A nanobody against DNA polymerase III subunit delta

The starting design was a 116-residue nanobody set against a mostly helical face of DNA polymerase III subunit delta from Anaerococcus sp. All structures and binding outcomes here are computed predictions, with no measured affinities behind them.

Target sequence: DEIVTAEDVKDQLNEILNLNIFNLTDALSTKDGKRSIEVYETMRKSGEDLFMIYHMIIRQVRNLIGIKSLGSRGFNDSFMQKALGISPFELRKVKGFARNFSLEELFSLHDTLFDMEVRQKSGSFDMDLEIKILIGKIIK

Starting nanobody: EVQLVESGGGQVETGGSLRLSCQASGSISGIFFYAWFRQRPGKEREFVATIFTLGNPTTYGSSVKGRFTISRDNAKSTVYLQMNSLKPEDTAVYYCYAESRFRDSWGQGTQVTVSS

Here is the predicted structure of the unmutated complex.
């Protein structure tokens, strides 16, 4: 029974995409610049959807901000999981990553992402270039 | 500083609907997300729903998912909570919350009472 359906291929591709995305966001979150660029270029050359990559970076920045700010307010893990929409496993990972960032730095990244969203609507937006600039700001 | 004022609370029968509003004012440009929390009688405050200002993605507590919808009207600086299929267990004081760069902000709360 050797029939491979289009759905089977799609499922395998989605799993590979998920692994590459988390490799990228983990590298960014540990400020590993060489690894971050290496993983991003691999994804780009593989034809990955740059909008999807961009939104996953946004998601990681949101999680870092949320854990740092909600944690500083005294919210427990259960609240943070629910408010951010993340699993206990992801919470533990991001809590470790959050030590690499100050809250000031994270809100500066939030401002950058907001400006990027505005520019997307006004044309002349090179997503590849913008992601590279964003990577550079995160790993600094 | 951000000020939050809730409205739209009240009494409704089981199965009914209510729409809560939260008007934000002050230094609202720095807000990371808005949320609704609730405190049921004798219970700790619990998360209901979140809406993030960047791109407006949303999250929901498991007990309200599918029944409640959080949304924003950016032009009016207003956050809404549409509550459908209400149950007596939804009886609580509902609080609007904003997380910003410098400090969090809470509304004063609005009472929702769902009668059987």
């Amino acid at each position: 029974d050797e029939i491979v359906t289009a759905e089977d291929v799609k499922d395998q591709l989605n799993e590979i995409l998920n692994l590459n995305i988390f490799n990228l966001t983990d590298a960014l979150s540990t400020k590993d610049g060489k690894r971050s660029i290496e993983v991003y270029e691999t994804m780009r050359k593989s034809g990955e959807d740059l909008f999807m990559i961009y939104h996953m970076i946004i998601r990681q920045v949101r999680n870092l901000i949320g854990i740092k700010s909600l944690g500083s307010r005294g919210f427990n893990d259960s609240f943070m999981q629910k408010a951010l929409g993340i699993s206990p496993f992801e919470l533990r990972k991001v809590k470790g990553f959050a030590r690499n960032f100050s809250l000031e730095e994270l809100f500066s990244l939030h401002d950058t992402l907001f400006d990027m969203e505005v520019r997307q609507k006004s044309g002349s937006f090179d997503m590849d270039l913008e992601i590279k600039i964003l990577i550079g700001k995160i790993i600094k | 500083e951000v000020q939050l004022v809730e409205s739209g609370g009240g009494q409704v029968e089981t199965g009914g609907s209510l729409r809560l509003s939260c008007q934000a004012s002050g230094s609202i440009s720095g807000i990371f997300f808005y949320a609704w929390f609730r405190q049921r009688p004798g219970k700790e405050r619990e998360f209901v729903a979140t809406i993030f200002t960047l791109g407006n993605p949303t999250t929901y507590g498991s007990s309200v998912k599918g029944r409640f919808t959080i949304s924003r009207d950016n032009a009016k600086s207003t956050v809404y909570l549409q509550m459908n299929s209400l149950k007596p267990e939804d009886t609580a004081v509902y609080y609007c919350y904003a997380e910003s760069r410098f400090r969090d902000s809470w509304g004063q709360g609005t009472q929702v009472t769902v009668s059987s």

Numbering runs sequentially along each chain, not by an antibody scheme. The binder's CDR1 laid Phe32 against target Ile65 and Phe107, while CDR2 placed Phe52 and Leu54 along the helix carrying target Ile58 and Arg62. CDR3 made salt bridges to target Arg73 and Asp111, and framework Phe37 and Phe47 covered the region around target Phe79.

The first step put glutamate in place of the binder's Asp104, which rested against target Arg73. With this substitution, the binder was predicted to bind about as well as before. Glutamate kept the charge and the contact, and the starting design stayed.

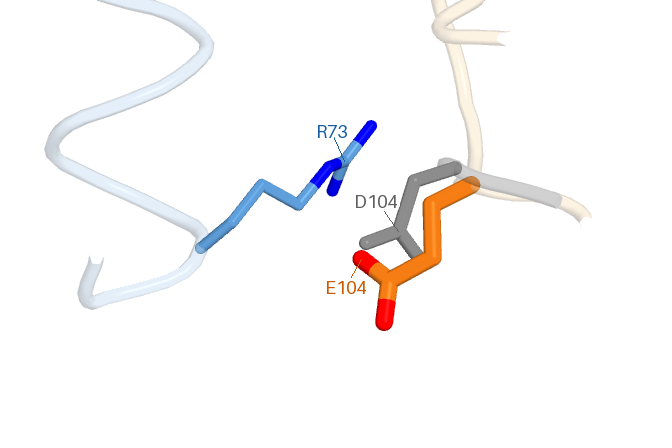
Glutamate in place of Asp104 near target Arg73, with the old side chain gray, the new one orange and target residues blue. Only one of the repeated predictions is pictured each time, with dashes for its possible hydrogen bonds; the text follows the consensus of the predictions, so the two can differ.

The next step put valine in place of both Ile31 and Phe33, leucine in place of Phe52 and tyrosine in place of Phe102. Phe33 had touched target Leu70, and Phe52 target Arg62 and Leu84; the others were peripheral. For predicted binding, the set was very harmful. Val33 lost its contact and Leu52 only grazed Arg62, suggesting that the smaller side chains left the interface underfilled.

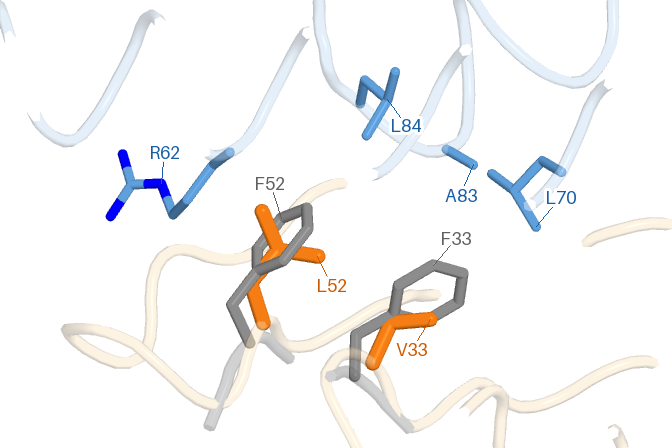
Leucine in place of Phe52 and valine in place of Phe33, with target Arg62, Leu70, Ala83 and Leu84.

Then came phenylalanine in place of CDR2's Pro57, which only brushed target Arg62. The modelled binder gripped the target better and became the best design so far. The ring lay against Arg62, whose long side chain and flat guanidinium group suit an aromatic partner, a likely source of the gain.

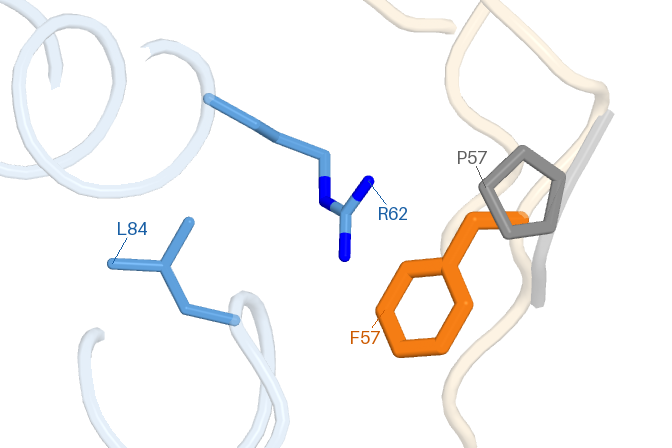
Phenylalanine in place of Pro57, with target Arg62 and Leu84.

That design received methionine in place of Phe33, aspartate in place of Gly55 and glycine in place of Arg103. Phe33 had touched target Leu70, Gly55's backbone had hydrogen-bonded to target Glu117, and Arg103 had skimmed target Arg73. The computed complex seemed more tightly bound, and all three were carried forward. Met33 kept Leu70, while Asp55 met target Ile58 and formed a salt bridge with Arg62. That charge pairing is a plausible explanation, though it was not tested alone.

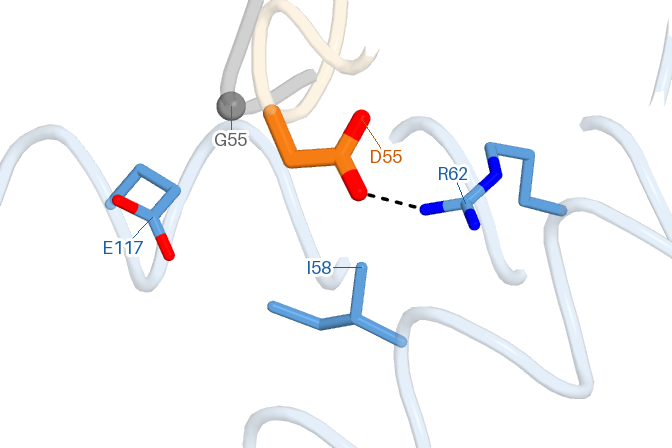
Aspartate in place of Gly55, with target Ile58, Arg62 and Glu117.

The following step put glutamine in place of Gly30, isoleucine in place of both Phe52 and Thr53, and serine in place of Leu54. Gly30 and Thr53 made only glancing contacts, but Phe52 covered target Arg62, Ala83 and Leu84, and Leu54 lay among Ile58, His110, Leu113 and Phe114. The result was predicted to be far inferior to the best design so far. Ile52 kept only Arg62 and Ser54 only Leu113, so lost hydrophobic burial probably mattered.

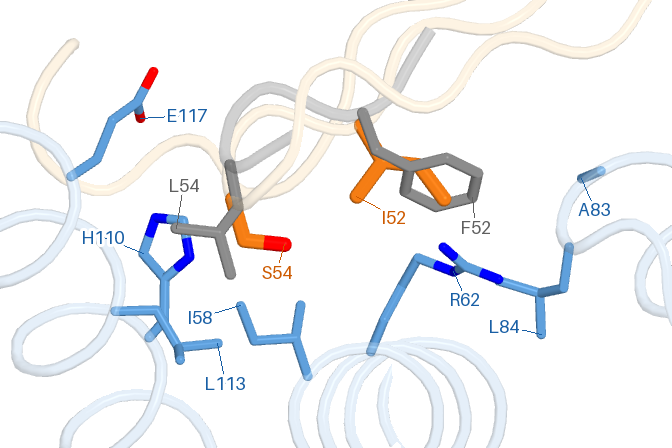
Serine in place of Leu54 and isoleucine in place of Phe52, with target residues including Ile58, Arg62, Leu84 and Leu113.

Tyrosine in place of the binder's Phe102, which had no lasting target contact, was next tried alone. With it, expected binding was about the same, and it was not kept. The tyrosine found no partner either.

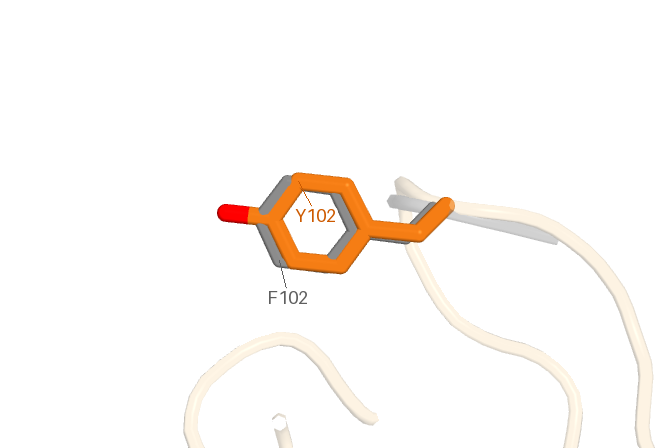
Tyrosine in place of Phe102, with no target residue near enough to draw.

Another step combined tyrosine in place of Phe32, serine in place of Thr50, isoleucine in place of Leu54 and valine in place of Arg101. Phe32 had spanned target Ile65 to Phe107, Thr50 had held Ala83, Leu54 had sat by Ile58, and Arg101 had paired with Asp111. The combination was harmful to predicted binding. Tyr32 gained a hydrogen bond to target Ser69 but left Phe107, Ser50 kept only its hydrogen bond, and Ile54 left Ile58. Val101 could not make the salt bridge, one plausible cost among several.

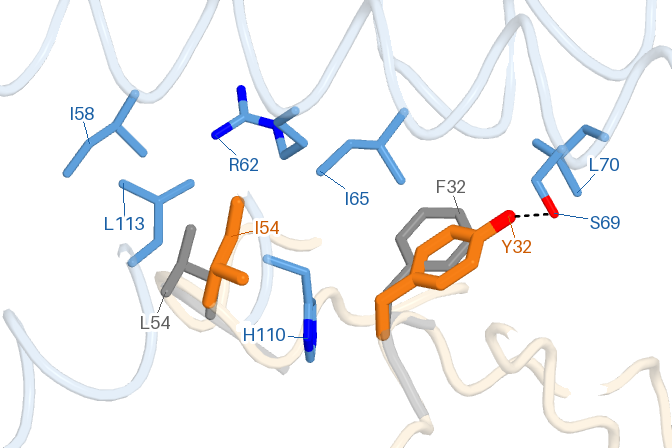
Tyrosine in place of Phe32 and isoleucine in place of Leu54, with target residues including Ile58, Ile65, Ser69 and His110.

Next came tyrosine in place of Phe52, lysine in place of Tyr97 and threonine in place of Ser100. Phe52 had lain over target Arg62, Ala83 and Leu84, Tyr97 against Phe75, and Ser100 loosely near Arg73. This binder was predicted to grip less well. Tyr52 added a hydrogen bond to the target's Ala83 backbone, but Lys97 lost Phe75 and the binder's Met33 lost Leu70, which may have outweighed it.

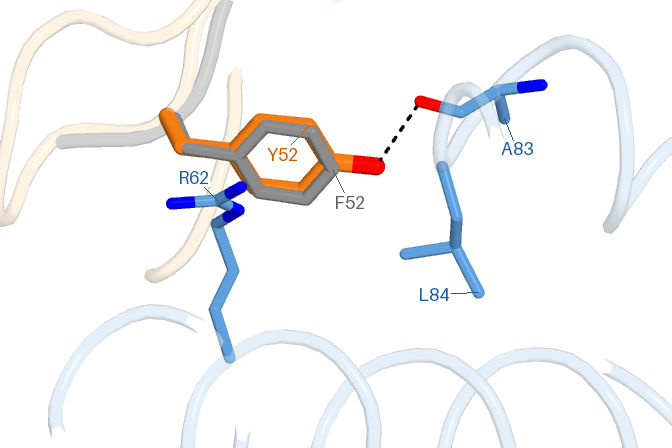
Tyrosine in place of Phe52, with target Arg62, Ala83 and Leu84.

A further step put leucine in place of both Phe32 and Glu99, tryptophan in place of Phe52 and tyrosine in place of Phe102. Phe32 and Phe52 had held the patches just described, Glu99 had bonded to target Ser69 and Arg73, and Phe102 had been free. The modelled complex seemed more tightly bound and became the best design so far. Trp52 extended to target Gly66 and Leu70 and hydrogen-bonded to the Ala83 backbone. Leu99 lay against Ser69, Leu70 and Arg73, Leu32 kept Ile65 and Phe107, and Tyr102 remained free. Fuller nonpolar cover around Leu70 may have repaid the lost salt bridge, though no single substitution can take the credit.

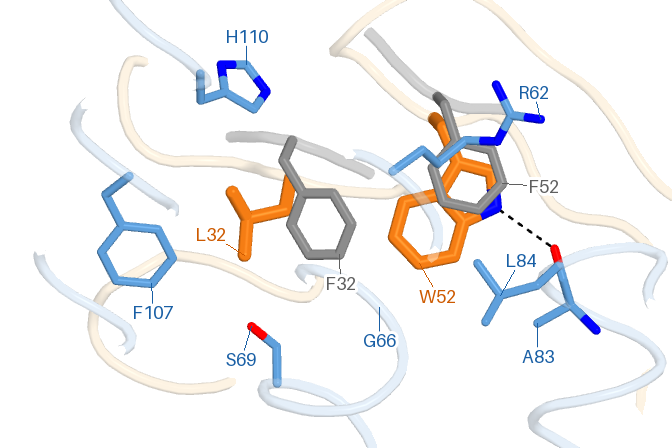
Tryptophan in place of Phe52 and leucine in place of Phe32, with target residues including Arg62, Gly66, Ala83 and Phe107.

On that background came tyrosine in place of both Leu54 and Thr59, and glutamate in place of Asp55. Leu54 had nestled among target Ile58, Val61, Arg62, His110 and Leu113, Asp55 had paired with Arg62, and Thr59 had hydrogen-bonded to the Lys82 and Ala83 backbone. In predicted binding, this was far inferior to the best design so far. The binder's Tyr54 and Glu55 found new hydrogen bonds, including to the target's own Tyr54 and His55. However, the salt bridge and Thr59's bonds vanished and Trp52 lost contacts, suggesting that CDR2 no longer seated well.

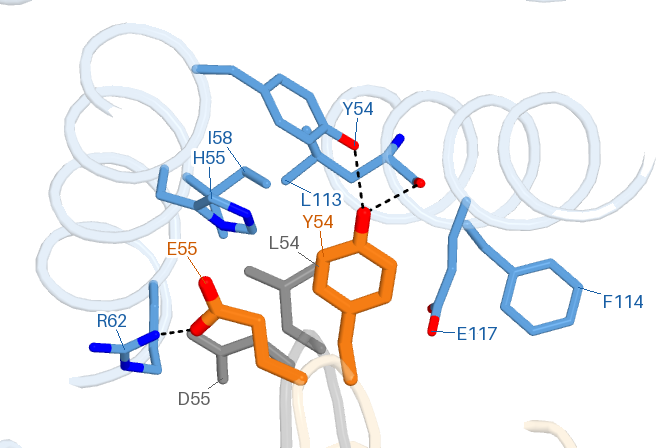
Tyrosine in place of Leu54 and glutamate in place of Asp55, with target residues including Tyr54, His55, Arg62 and Leu113.

The next step put phenylalanine in place of Met33, serine in place of Thr53, proline in place of Phe57 and aspartate in place of Leu99. Met33 had by now only grazed target Leu70, Thr53 had bonded to His110, Phe57 had covered Arg62, and Leu99 had spanned Ser69, Leu70 and Arg73. With these in place, the binder was expected to bind worse. Phe33 reached Leu70, Ser53 kept its bond and Asp99 paired with Arg73, but both Asp99 and Trp52 missed Leu70. Undoing the earlier gain at position 57 probably contributed.

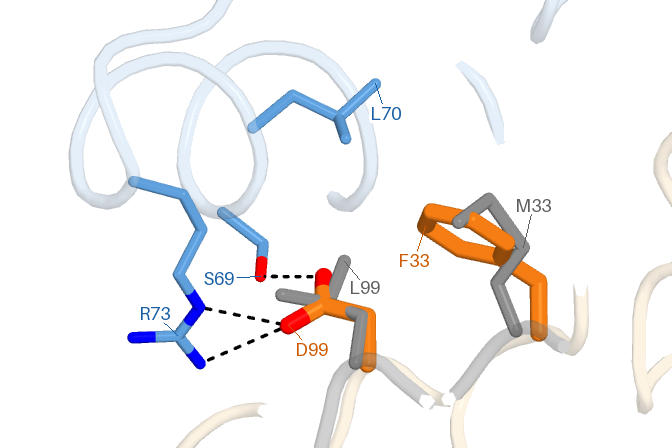
Aspartate in place of Leu99 and phenylalanine in place of Met33, with target Ser69, Leu70 and Arg73.

Then came isoleucine in place of Leu54, proline in place of Thr59 and lysine in place of Arg101. These had held, respectively, the target's Ile58 pocket, its Lys82 and Ala83 backbone, and its Phe107 and Asp111. For computed binding, the set was inconsequential, and it was not kept. Ile54 and Lys101 preserved their predecessors' contacts. Pro59 still touched Ala83 without the hydrogen bonds, which were apparently dispensable here.

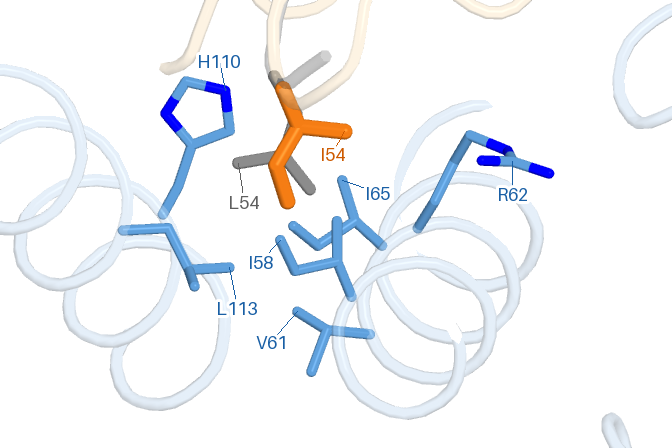
Isoleucine in place of Leu54, with target residues including Ile58, Val61, His110 and Leu113.

Phenylalanine in place of the binder's Leu54, in that same pocket, was tested alone. The modelled binder gripped the target less well. The ring lost target Val61, and neighboring Thr53 lost its bond to His110, suggesting that the pocket fits a branched aliphatic side chain better than a ring.

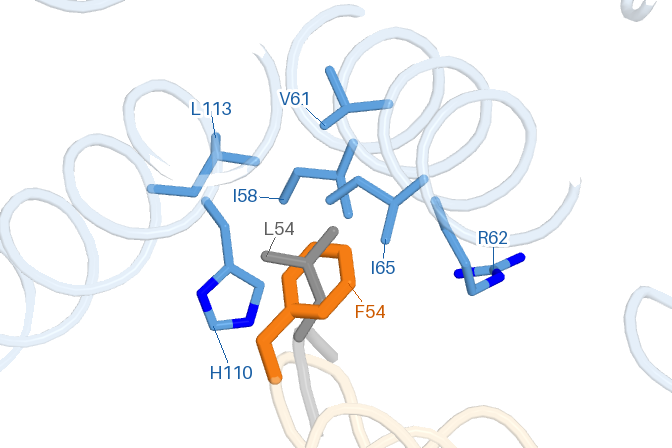
Phenylalanine in place of Leu54, with target residues including Ile58, Val61, His110 and Leu113.

Another single substitution put tryptophan in place of Leu99, which lay against target Ser69, Leu70 and Arg73. The predicted complex seemed much more loosely bound. Tryptophan kept those contacts and added target Ile65 and Gly66, but the binder's Leu32 lost Ile65, and Thr53 and Leu54 also lost contacts. The large ring probably crowded its neighbors out of position.

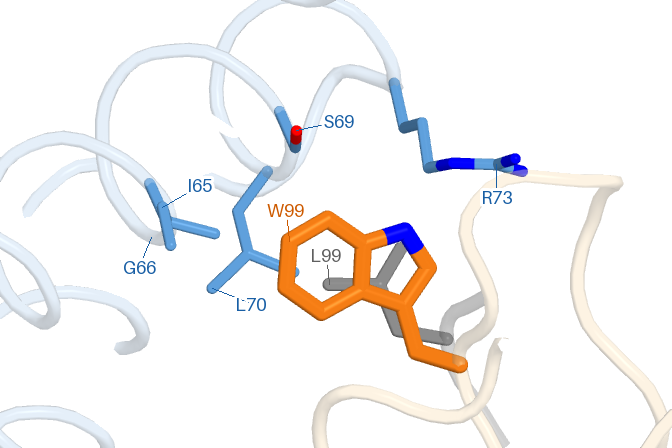
Tryptophan in place of Leu99, with target Ile65, Gly66, Ser69, Leu70 and Arg73.

A subsequent step put aspartate in place of Gly30, glycine in place of Asp55, proline in place of Leu99 and arginine in place of Gly103. The glycines had little or no target contact, whereas Asp55 had paired with Arg62 and Leu99 had spanned Ser69, Leu70 and Arg73. This design was predicted to be inferior to the best design so far. Gly55 lost the salt bridge and Pro99 kept only Leu70, both likely costs, while Asp30 and Arg103 added no firm contact.

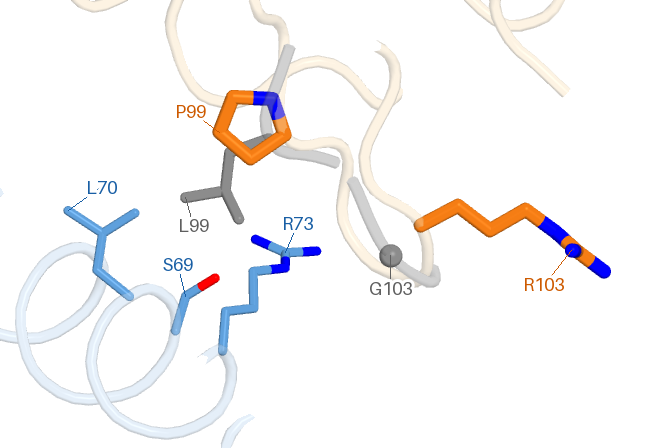
Proline in place of Leu99 and arginine in place of Gly103, with target Ser69, Leu70 and Arg73.

The best design overall carried Leu32, Met33, Trp52, Asp55, Phe57, Leu99, Tyr102 and Gly103. It was predicted to bind far better than the start, with a confidently modelled interface.

Final nanobody: EVQLVESGGGQVETGGSLRLSCQASGSISGILMYAWFRQRPGKEREFVATIWTLDNFTTYGSSVKGRFTISRDNAKSTVYLQMNSLKPEDTAVYYCYALSRYGDSWGQGTQVTVSS

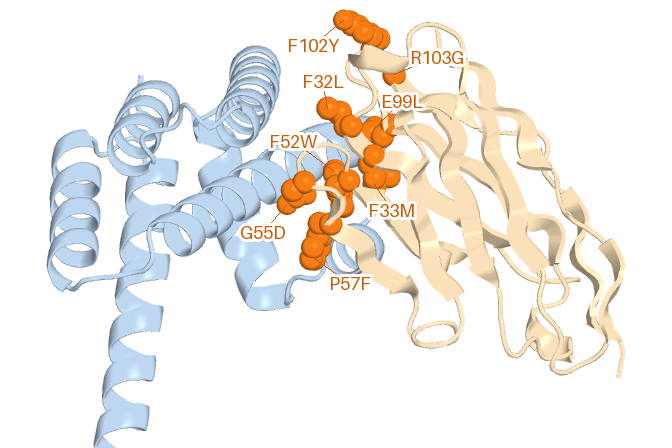
The whole final complex, with the target pale blue, the binder pale orange and side chains that differ from the start as orange spheres.

Against this target, the predictions favor a hydrophobic core of well-fitted side chains. Binder position 52 appears to suit a large aromatic, preferably tryptophan, between target Arg62, Leu70 and Leu84. Position 54 suits leucine or isoleucine by target Ile58 and Leu113, and positions 32 and 99 suit leucine by Ile65 and Leu70, respectively. Around that core, they favor phenylalanine at 57 and aspartate at 55 against target Arg62, a positive charge at 101 for Asp111, and retained aromatics at 37, 47 and 97 over Phe75 and Phe79. They argue against rings at 54, tryptophan at 99 and, less certainly because other substitutions came along, smaller side chains at 52 or 54. Extra contacts helped little when they came at the expense of a neighbor's fit.